# Minibinder variants against a Salegentibacter sulfurtransferase

The target is a rhodanese-related sulfurtransferase from Salegentibacter.

Target sequence: MININRLLAGLLLVGSLYSCKEVQAESPGLPNSVEHVSVEEMKLHLQMEDVQLIDIRSREDYTDAHIVNAENIVFDEEFRTNLKTLDKFRPVLLYCTDGSKSKKALKILKRMGFQNVQELNEGFEEWVAKDGQVKKY

Starting binder sequence: MSPEQEELEGLYIAAANGLHNIGVYIMLKFGDKERAEAVKRAYQALVKGRKEGIYLRETYEEALAVLRELQAFVAEKEQ

The predicted pose of the binder on its target:
Amino acid sequence: MININRLLAGLLLVGSLYSCKEVQAESPGLPNSVEHVSVEEMKLHLQMEDVQLIDIRSREDYTDAHIVNAENIVFDEEFRTNLKTLDKFRPVLLYCTDGSKSKKALKILKRMGFQNVQELNEGFEEWVAKDGQVKKY
Amino acid sequence: MSPEQEELEGLYIAAANGLHNIGVYIMLKFGDKERAEAVKRAYQALVKGRKEGIYLRETYEEALAVLRELQAFVAEKEQ
Repeated sequence: MININRLLAGLLLVGSLYSCKEVQAESPGLPNSVEHVSVEEMKLHLQMEDVQLIDIRSREDYTDAHIVNAENIVFDEEFRTNLKTLDKFRPVLLYCTDGSKSKKALKILKRMGFQNVQELNEGFEEWVAKDGQVKKY
Repeated sequence: MSPEQEELEGLYIAAANGLHNIGVYIMLKFGDKERAEAVKRAYQALVKGRKEGIYLRETYEEALAVLRELQAFVAEKEQ
């Protein structure tokens, strides 16, 4: 409680002069829900922490190599049932091999009421190509 | 869930997801490491409070006010 108030006050002090600056209108078209993210954007989302990073590839592919800290929830007939273990209010970051299945999975999560869902646009292949950190078994 | 609890959840979702997304945006577009780190810490504090079952309307409303200030800052800087 005290920590959050100090953090919020610090944001105001660090970022602006108090003599401010509320010149602008409301609703400044900031993108609050970018659903398809690049590798660079994904790395930034992971640095925020407290996100649910989900690898929807097969168990075999996941076991071979996956993004550090990813959980495997296979995109199969039990996918929606297995998604019930996730918190709908926390950010979910999805990826598959090349982005095709994760785009379909994103639509499913949105229909199930997940509030912040993003998918890695070009999948695990691009993550590896851009030297993203992986865990191998 | 009561109407009050639904309103508090809505405030939490708007505040937490907004701070998460704007923190990423500030780092991506401006490279403003200090501001992005401060936003990250505020986001993490909101997440921790929710996990512990702490629902404080005043805190969520203050976080939303900070989010509005950050949105205005971003809009002004992008002119």

All structures and binding effects below are computed predictions, not laboratory measurements.

## Arginine 50 to phenylalanine, glutamine 71 to tryptophan, alanine 72 to tyrosine

This candidate is expected to be a weaker binder than the start. On binder helix 2, Arg50 originally forms a salt bridge with target Asp87 and rests against target Phe89. On helix 3, Gln71 meets target Pro28 and Leu30, while Ala72 has no steady partner. Losing the charge may hurt, but the variant cannot be placed reliably, so the cause is unclear.

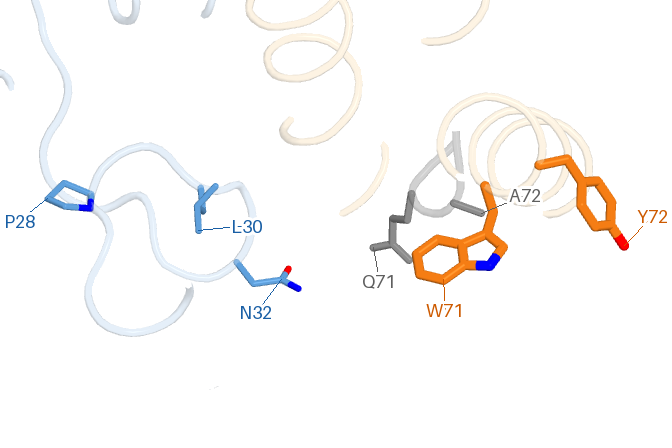
Glutamine 71 to tryptophan and alanine 72 to tyrosine (old side chains gray, new orange), with target Pro28, Leu30 and Asn32 (blue). Dashes in these pictures mark polar contacts in a single prediction; the text counts only contacts that most of the models share.

## Asparagine 17 to tyrosine, asparagine 21 to serine

A much weaker binder is expected. On helix 1, Asn17 lies against target Asn116, and Asn21 hydrogen-bonds to the backbone of target Asn32. Tyrosine may be too bulky or serine too short, though there is no dependable pose to check.

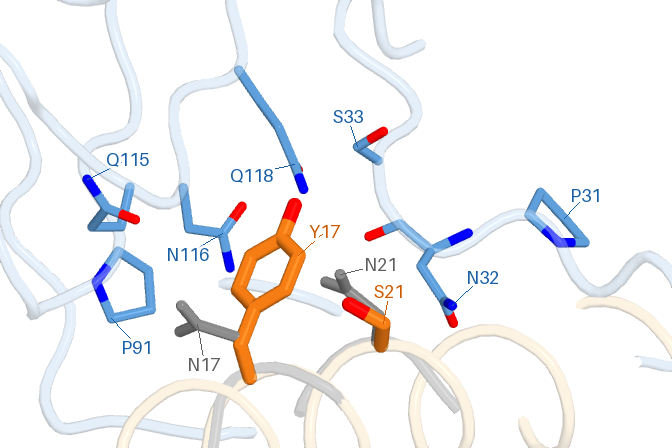
Asparagine 17 to tyrosine and asparagine 21 to serine, overlaid on the earlier pose near target Asn32 and Asn116.

## Arginine 41 to phenylalanine

Predicted binding is about the same. Arg41, on helix 2, only grazes target Leu7, and phenylalanine finds no lasting partner. The binder shifts and sheds some packing elsewhere, apparently at little cost.

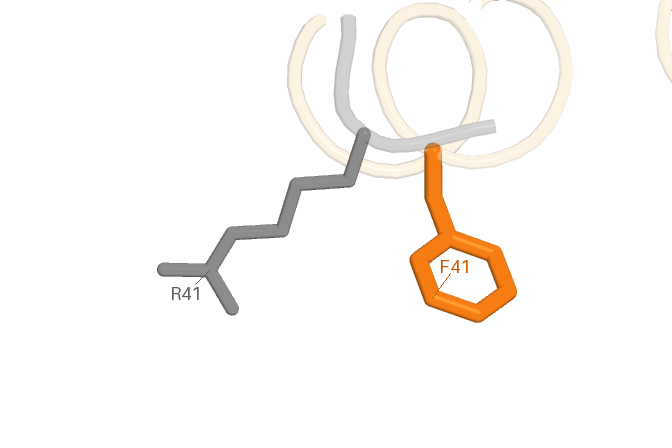
Arginine 41 to phenylalanine, with the old binder overlaid on the new pose.

## Leucine 19 to phenylalanine

This candidate is expected to be a comparable binder. Leu19, on helix 1, brushes target Met48, whereas the larger ring packs against target Leu8 and Leu11. Binder Val39 loses its contact with that same Leu11, possibly offsetting the gain.

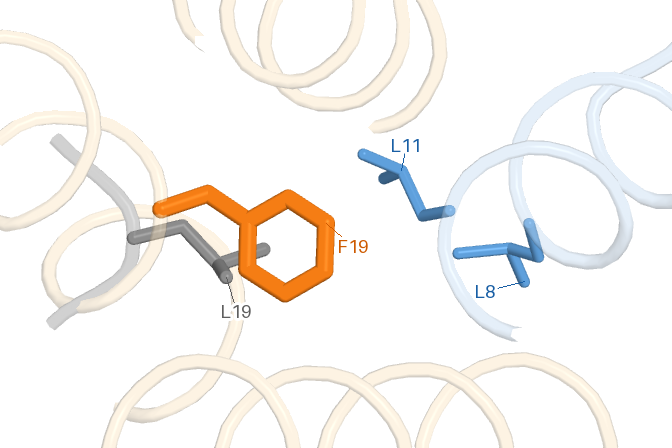
Leucine 19 to phenylalanine, with target Leu8 and Leu11.

## Asparagine 17 to histidine, threonine 59 to isoleucine

The pair is expected to make a far weaker binder. Asn17 originally meets target Asn116, and Thr59, on helix 3, meets target Ile4. The new contacts are uncertain. Both candidates with a ring at position 17 fare badly, suggesting limited room, but neither isolates that mutation.

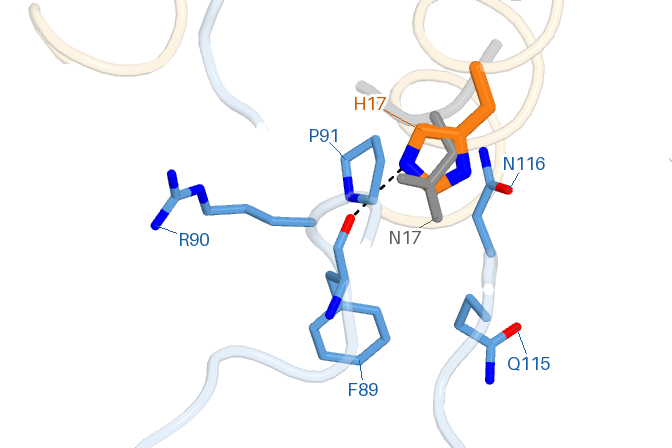
Asparagine 17 to histidine, with target Phe89, Pro91 and Asn116.

## Tyrosine 43 to lysine

This is expected to be a much stronger binder, and it replaces the start as the working design. Tyr43, on helix 2, leans on target Met48 and hydrogen-bonds to the backbone of target Asp50. Lysine instead bonds to the backbone of target Met48 and Glu49 and forms a salt bridge with Asp50. Binder Lys40 also gains a salt bridge to target Glu49. Flexible, positively charged side chains plausibly suit this acidic loop and its accessible carbonyls.

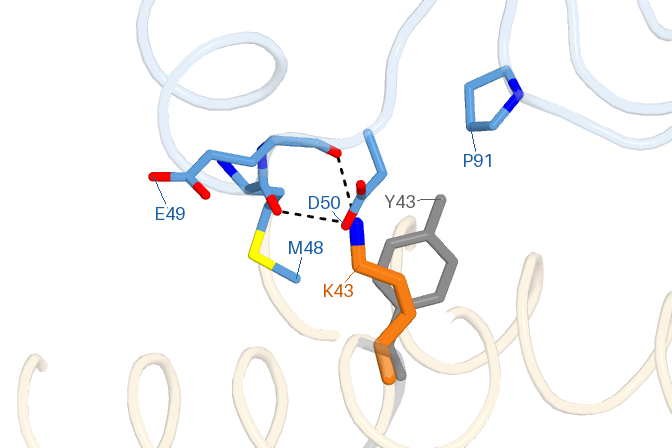
Tyrosine 43 to lysine, with target Met48, Glu49 and Asp50.

## Arginine 35 to alanine

The result is expected to be a weaker binder than the new working design. The long Arg35 side chain on helix 2 lies against target Val14, which alanine hardly reaches. The pose also moves, losing packing against target Ile4 and Leu11, and either loss could matter.

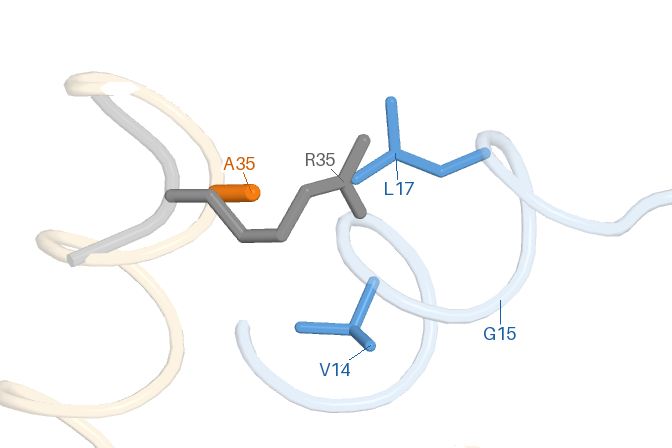
Arginine 35 to alanine, with target Val14, Gly15 and Leu17.

## Lysine 40 to leucine, glutamate 69 to glycine

Here the expectation is a much weaker binder. Leucine still packs against target Met48 but cannot reproduce Lys40's hydrogen bond to the target Gln47 backbone or its salt bridge to target Glu49. Binder Arg50 also loses its partners. Glu69 has little target contact to lose, although glycine could destabilize helix 3, so both mutations may contribute.

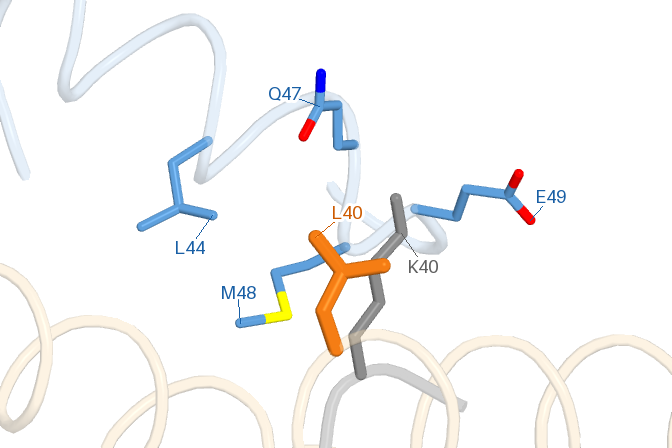
Lysine 40 to leucine, with target Gln47, Met48 and Glu49.

## Leucine 28 to alanine, leucine 67 to tyrosine

Together these are expected to give a weaker binder. Leu28, on helix 1, covers target Glu40, Glu41 and Leu44, while alanine only skims Leu44 in a shifted pose. Position 67, on helix 3, has no steady target contact either way, but tyrosine might disturb the binder's own packing. The two effects cannot be separated.

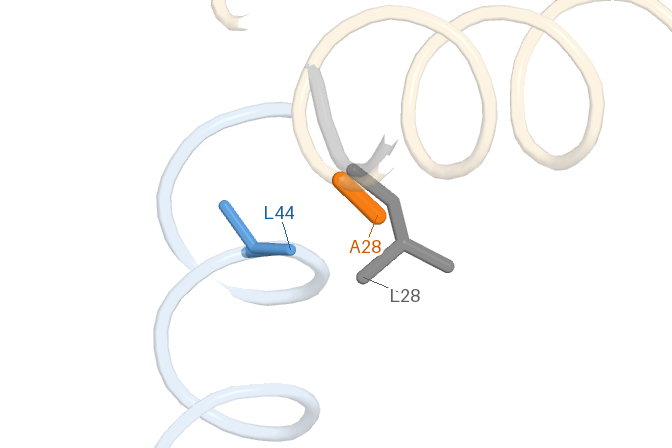
Leucine 28 to alanine near target Leu44, with the old binder overlaid on the new pose.

## Histidine 20 to methionine, alanine 45 to lysine

This candidate is expected to be a far weaker binder. His20, on helix 1, hydrogen-bonds to target His45 and nestles against target Met48 and Pro91. Ala45, on helix 2, touches target Ile4. Methionine lacks histidine's polar ring and lysine brings charge to a hydrophobic contact, but without a trustworthy pose both explanations are tentative.

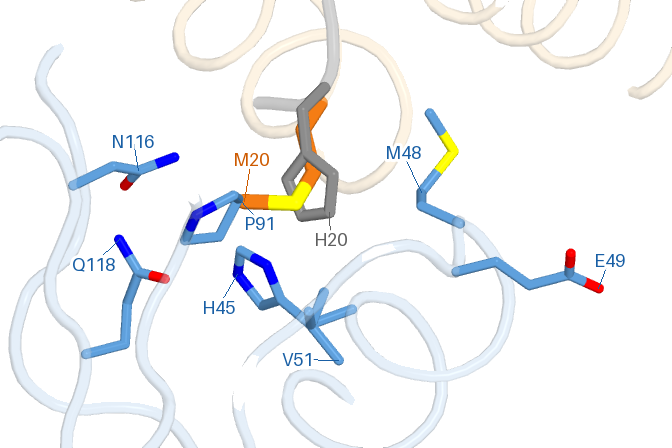
Histidine 20 to methionine, overlaid on the earlier pose near target His45, Met48 and Pro91.

## Alanine 36 to phenylalanine, alanine 38 to leucine

A stronger binder is expected, and both helix 2 mutations join the working design. Ala36 scarcely reaches target Met48, whereas phenylalanine packs against target Gln47 and Met48. Position 38 gives up its contact with target Leu11. As the pose adjusts, binder Asn17 gains a hydrogen bond to target Asn116. Better coverage of the target helix by the ring is a plausible cause, though it is not tested alone.

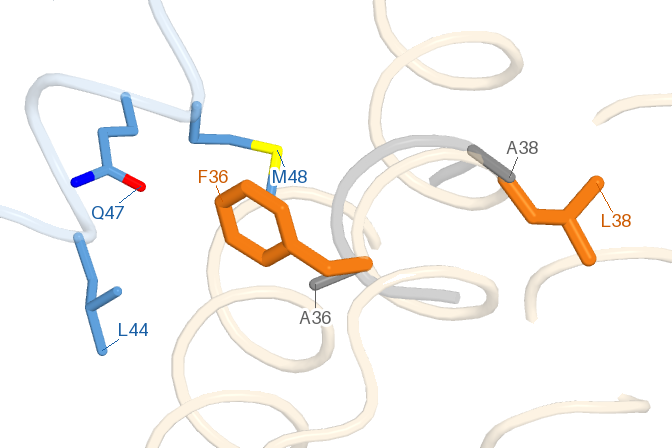
Alanine 36 to phenylalanine and alanine 38 to leucine, overlaid in the new pose with target Leu44, Gln47 and Met48.

## Histidine 20 to arginine

This mutation is expected to yield a much weaker binder. Arginine keeps histidine's partners and adds a hydrogen bond to target Gln118. However, the binder shifts, and its Asn17, Asn21 and Lys40 lose hydrogen bonds to target Phe89, Asn116 and Gln47, respectively. The longer side chain seems to fit only at its neighbors' expense.

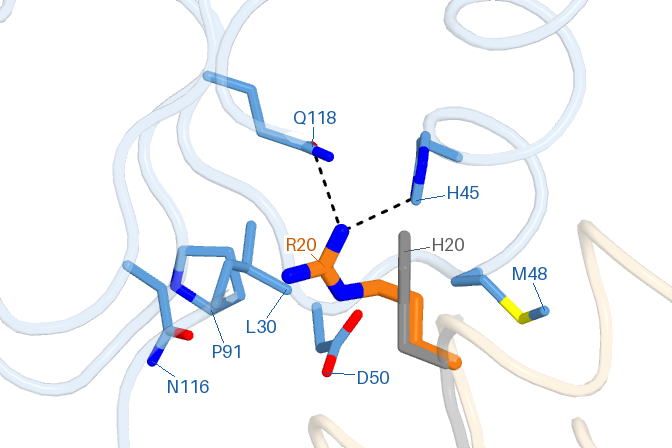
Histidine 20 to arginine, overlaid in the new pose with target His45, Met48, Pro91 and Gln118.

## Leucine 28 to isoleucine

Expected binding hardly changes. Although the pose moves, isoleucine covers target Glu40, Glu41 and Leu44 as leucine does, consistent with their similar size and hydrophobicity.

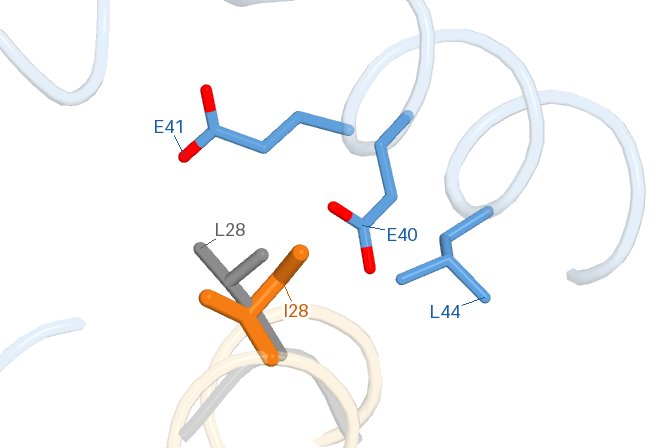
Leucine 28 to isoleucine, overlaid in the new pose with target Glu40, Glu41 and Leu44.

## Asparagine 21 to leucine

A binder of similar strength is expected. Asn21's hydrogen bond, which in the working design goes to target Asn116, gives way to packing against target Leu30. New contacts with target Leu8, Leu12 and Ser16 elsewhere in the shifted pose may help balance the trade.

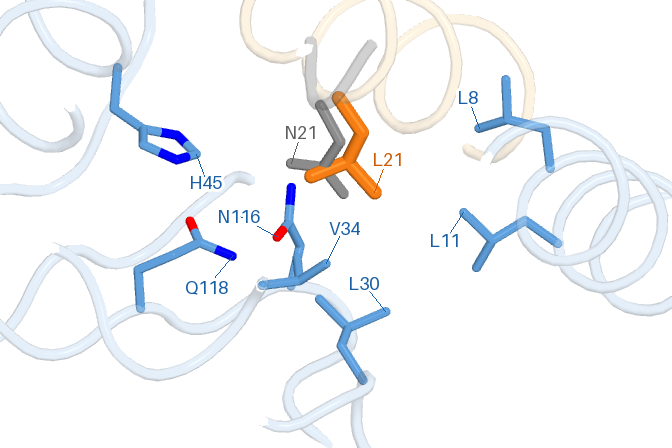
Asparagine 21 to leucine, with target Leu30 and Asn116.

## Leucine 28 to valine

This candidate is expected to bind about as well as the working design. The shorter valine only brushes target Glu41 and Leu44, while the repositioned binder picks up target Pro28 and Gly29. Close packing at binder position 28 appears dispensable.

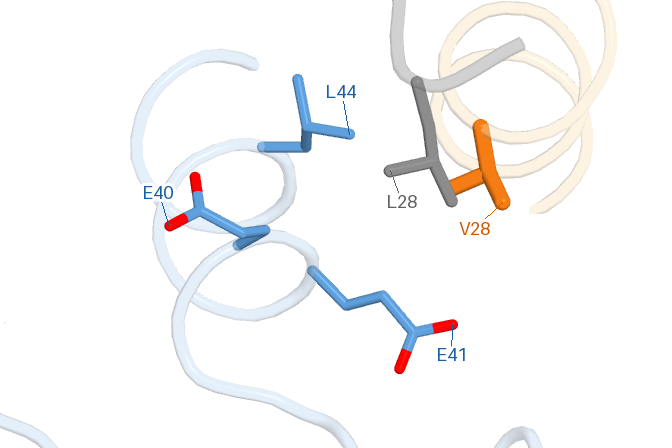
Leucine 28 to valine, with target Glu40, Glu41 and Leu44.

## Isoleucine 22 to leucine, leucine 28 to alanine, valine 39 to alanine

The combination is expected to be a stronger binder and becomes the working design. Position 22, on helix 1, gains only a glancing contact with target Leu30. Ala28 gives up most of leucine's packing, and position 39, on helix 2, stays at the edge of target Met48. Smaller side chains may let the binder settle differently, since its Phe36 now reaches target Leu44, but the contacts do not clearly explain the gain.

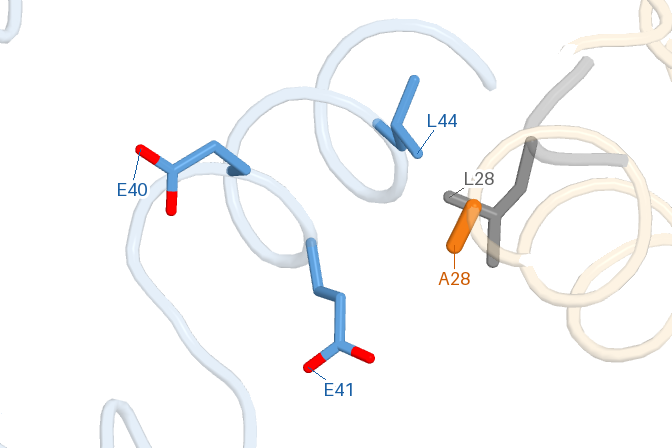
Leucine 28 to alanine, with target Glu40, Glu41 and Leu44.

## Alanine 28 to leucine, lysine 40 to asparagine, arginine 50 to histidine

These are expected to produce a weaker binder. Leu28 regains its earlier packing, but Asn40 and His50 replace the salt bridges to target Glu49 and Asp87 with hydrogen bonds. Binder Lys51 also moves close to the like-charged target Arg90. Poorer charge pairing is a likely contributor.

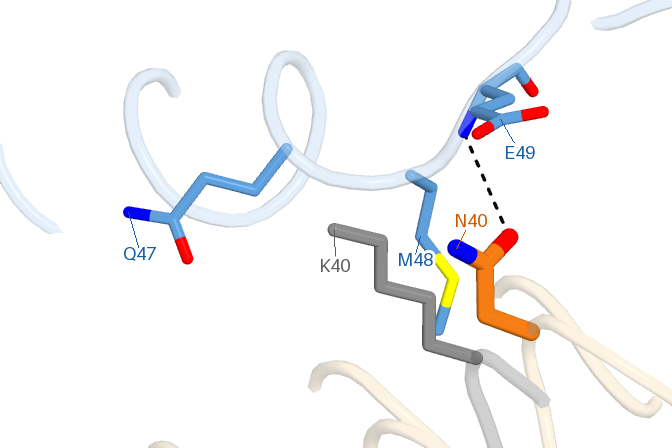
Lysine 40 to asparagine, with target Gln47, Met48 and Glu49.

## Glycine 18 to alanine, isoleucine 54 to valine, arginine 68 to glutamate

No real change in binding is expected. These positions lie in helix 1, a loop and helix 3, respectively, and none holds a steady target contact before or after.

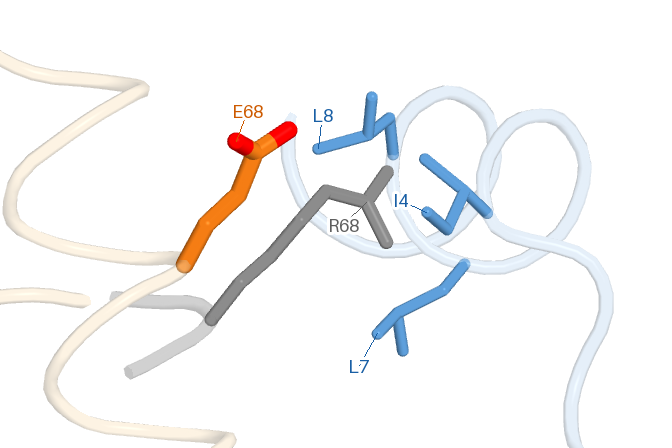
Arginine 68 to glutamate, with target Ile4, Leu7 and Leu8.

## Valine 74 to alanine

This is expected to be a roughly equivalent binder. Val74, on helix 3, merely grazes target Pro28, so alanine probably sacrifices little by losing that contact.

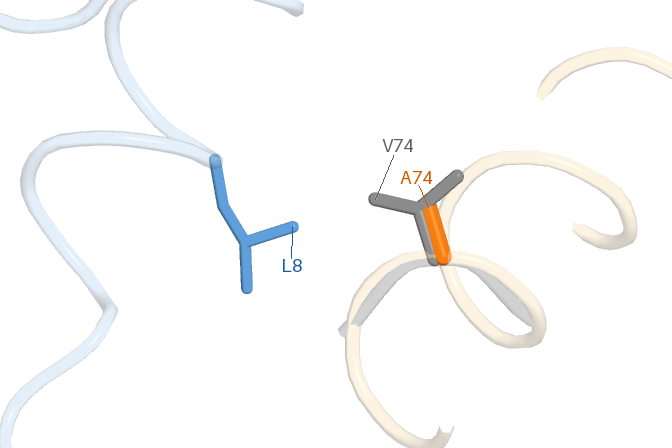
Valine 74 to alanine, overlaid in the new pose with target Leu8.

## What the target wants from a binder

The best design overall carries isoleucine 22 to leucine, leucine 28 to alanine, alanine 36 to phenylalanine, alanine 38 to leucine, valine 39 to alanine and tyrosine 43 to lysine. Its interface is confidently modelled, and it is expected to be a much stronger binder than the start.

Final binder sequence: MSPEQEELEGLYIAAANGLHNLGVYIMAKFGDKERFELAKRAKQALVKGRKEGIYLRETYEEALAVLRELQAFVAEKEQ

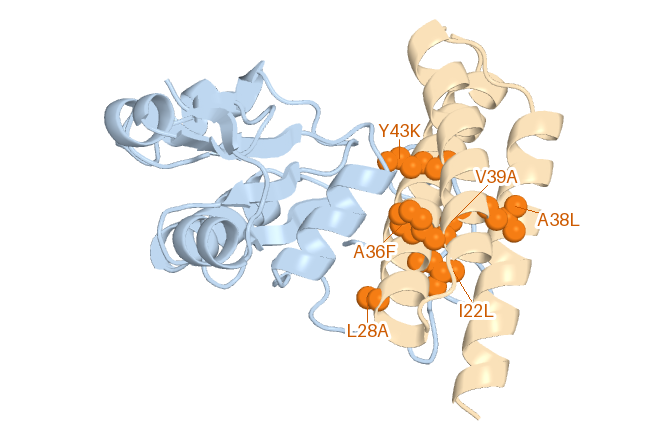
The final complex, with the target pale blue, the binder pale orange and the mutated side chains as orange spheres.

The predictions favor long, positive side chains along binder helix 2: Lys40 and Lys43 at the target's Gln47 to Asp50 stretch, and Arg50 at target Asp87. Lys43 has the clearest support, because it is tested alone. Nearby, aromatic Phe36 appears to suit target Leu44, Gln47 and Met48.

On helix 1, they favor compact polar residues: His20 against target His45, Met48 and Pro91, and Asn17 bonding to target Asn116 and the Phe89 backbone. Binder Ile13, Val24, Tyr25 and Met27 supply the surrounding hydrophobic packing, while positions 21 and 28 tolerate some variation.

The predictions argue against lengthening His20 and, from combined mutations only, against rings at position 17 or neutral residues at 40 and 50. An added contact is worth judging by whether the neighboring hydrogen bonds and salt bridges survive it.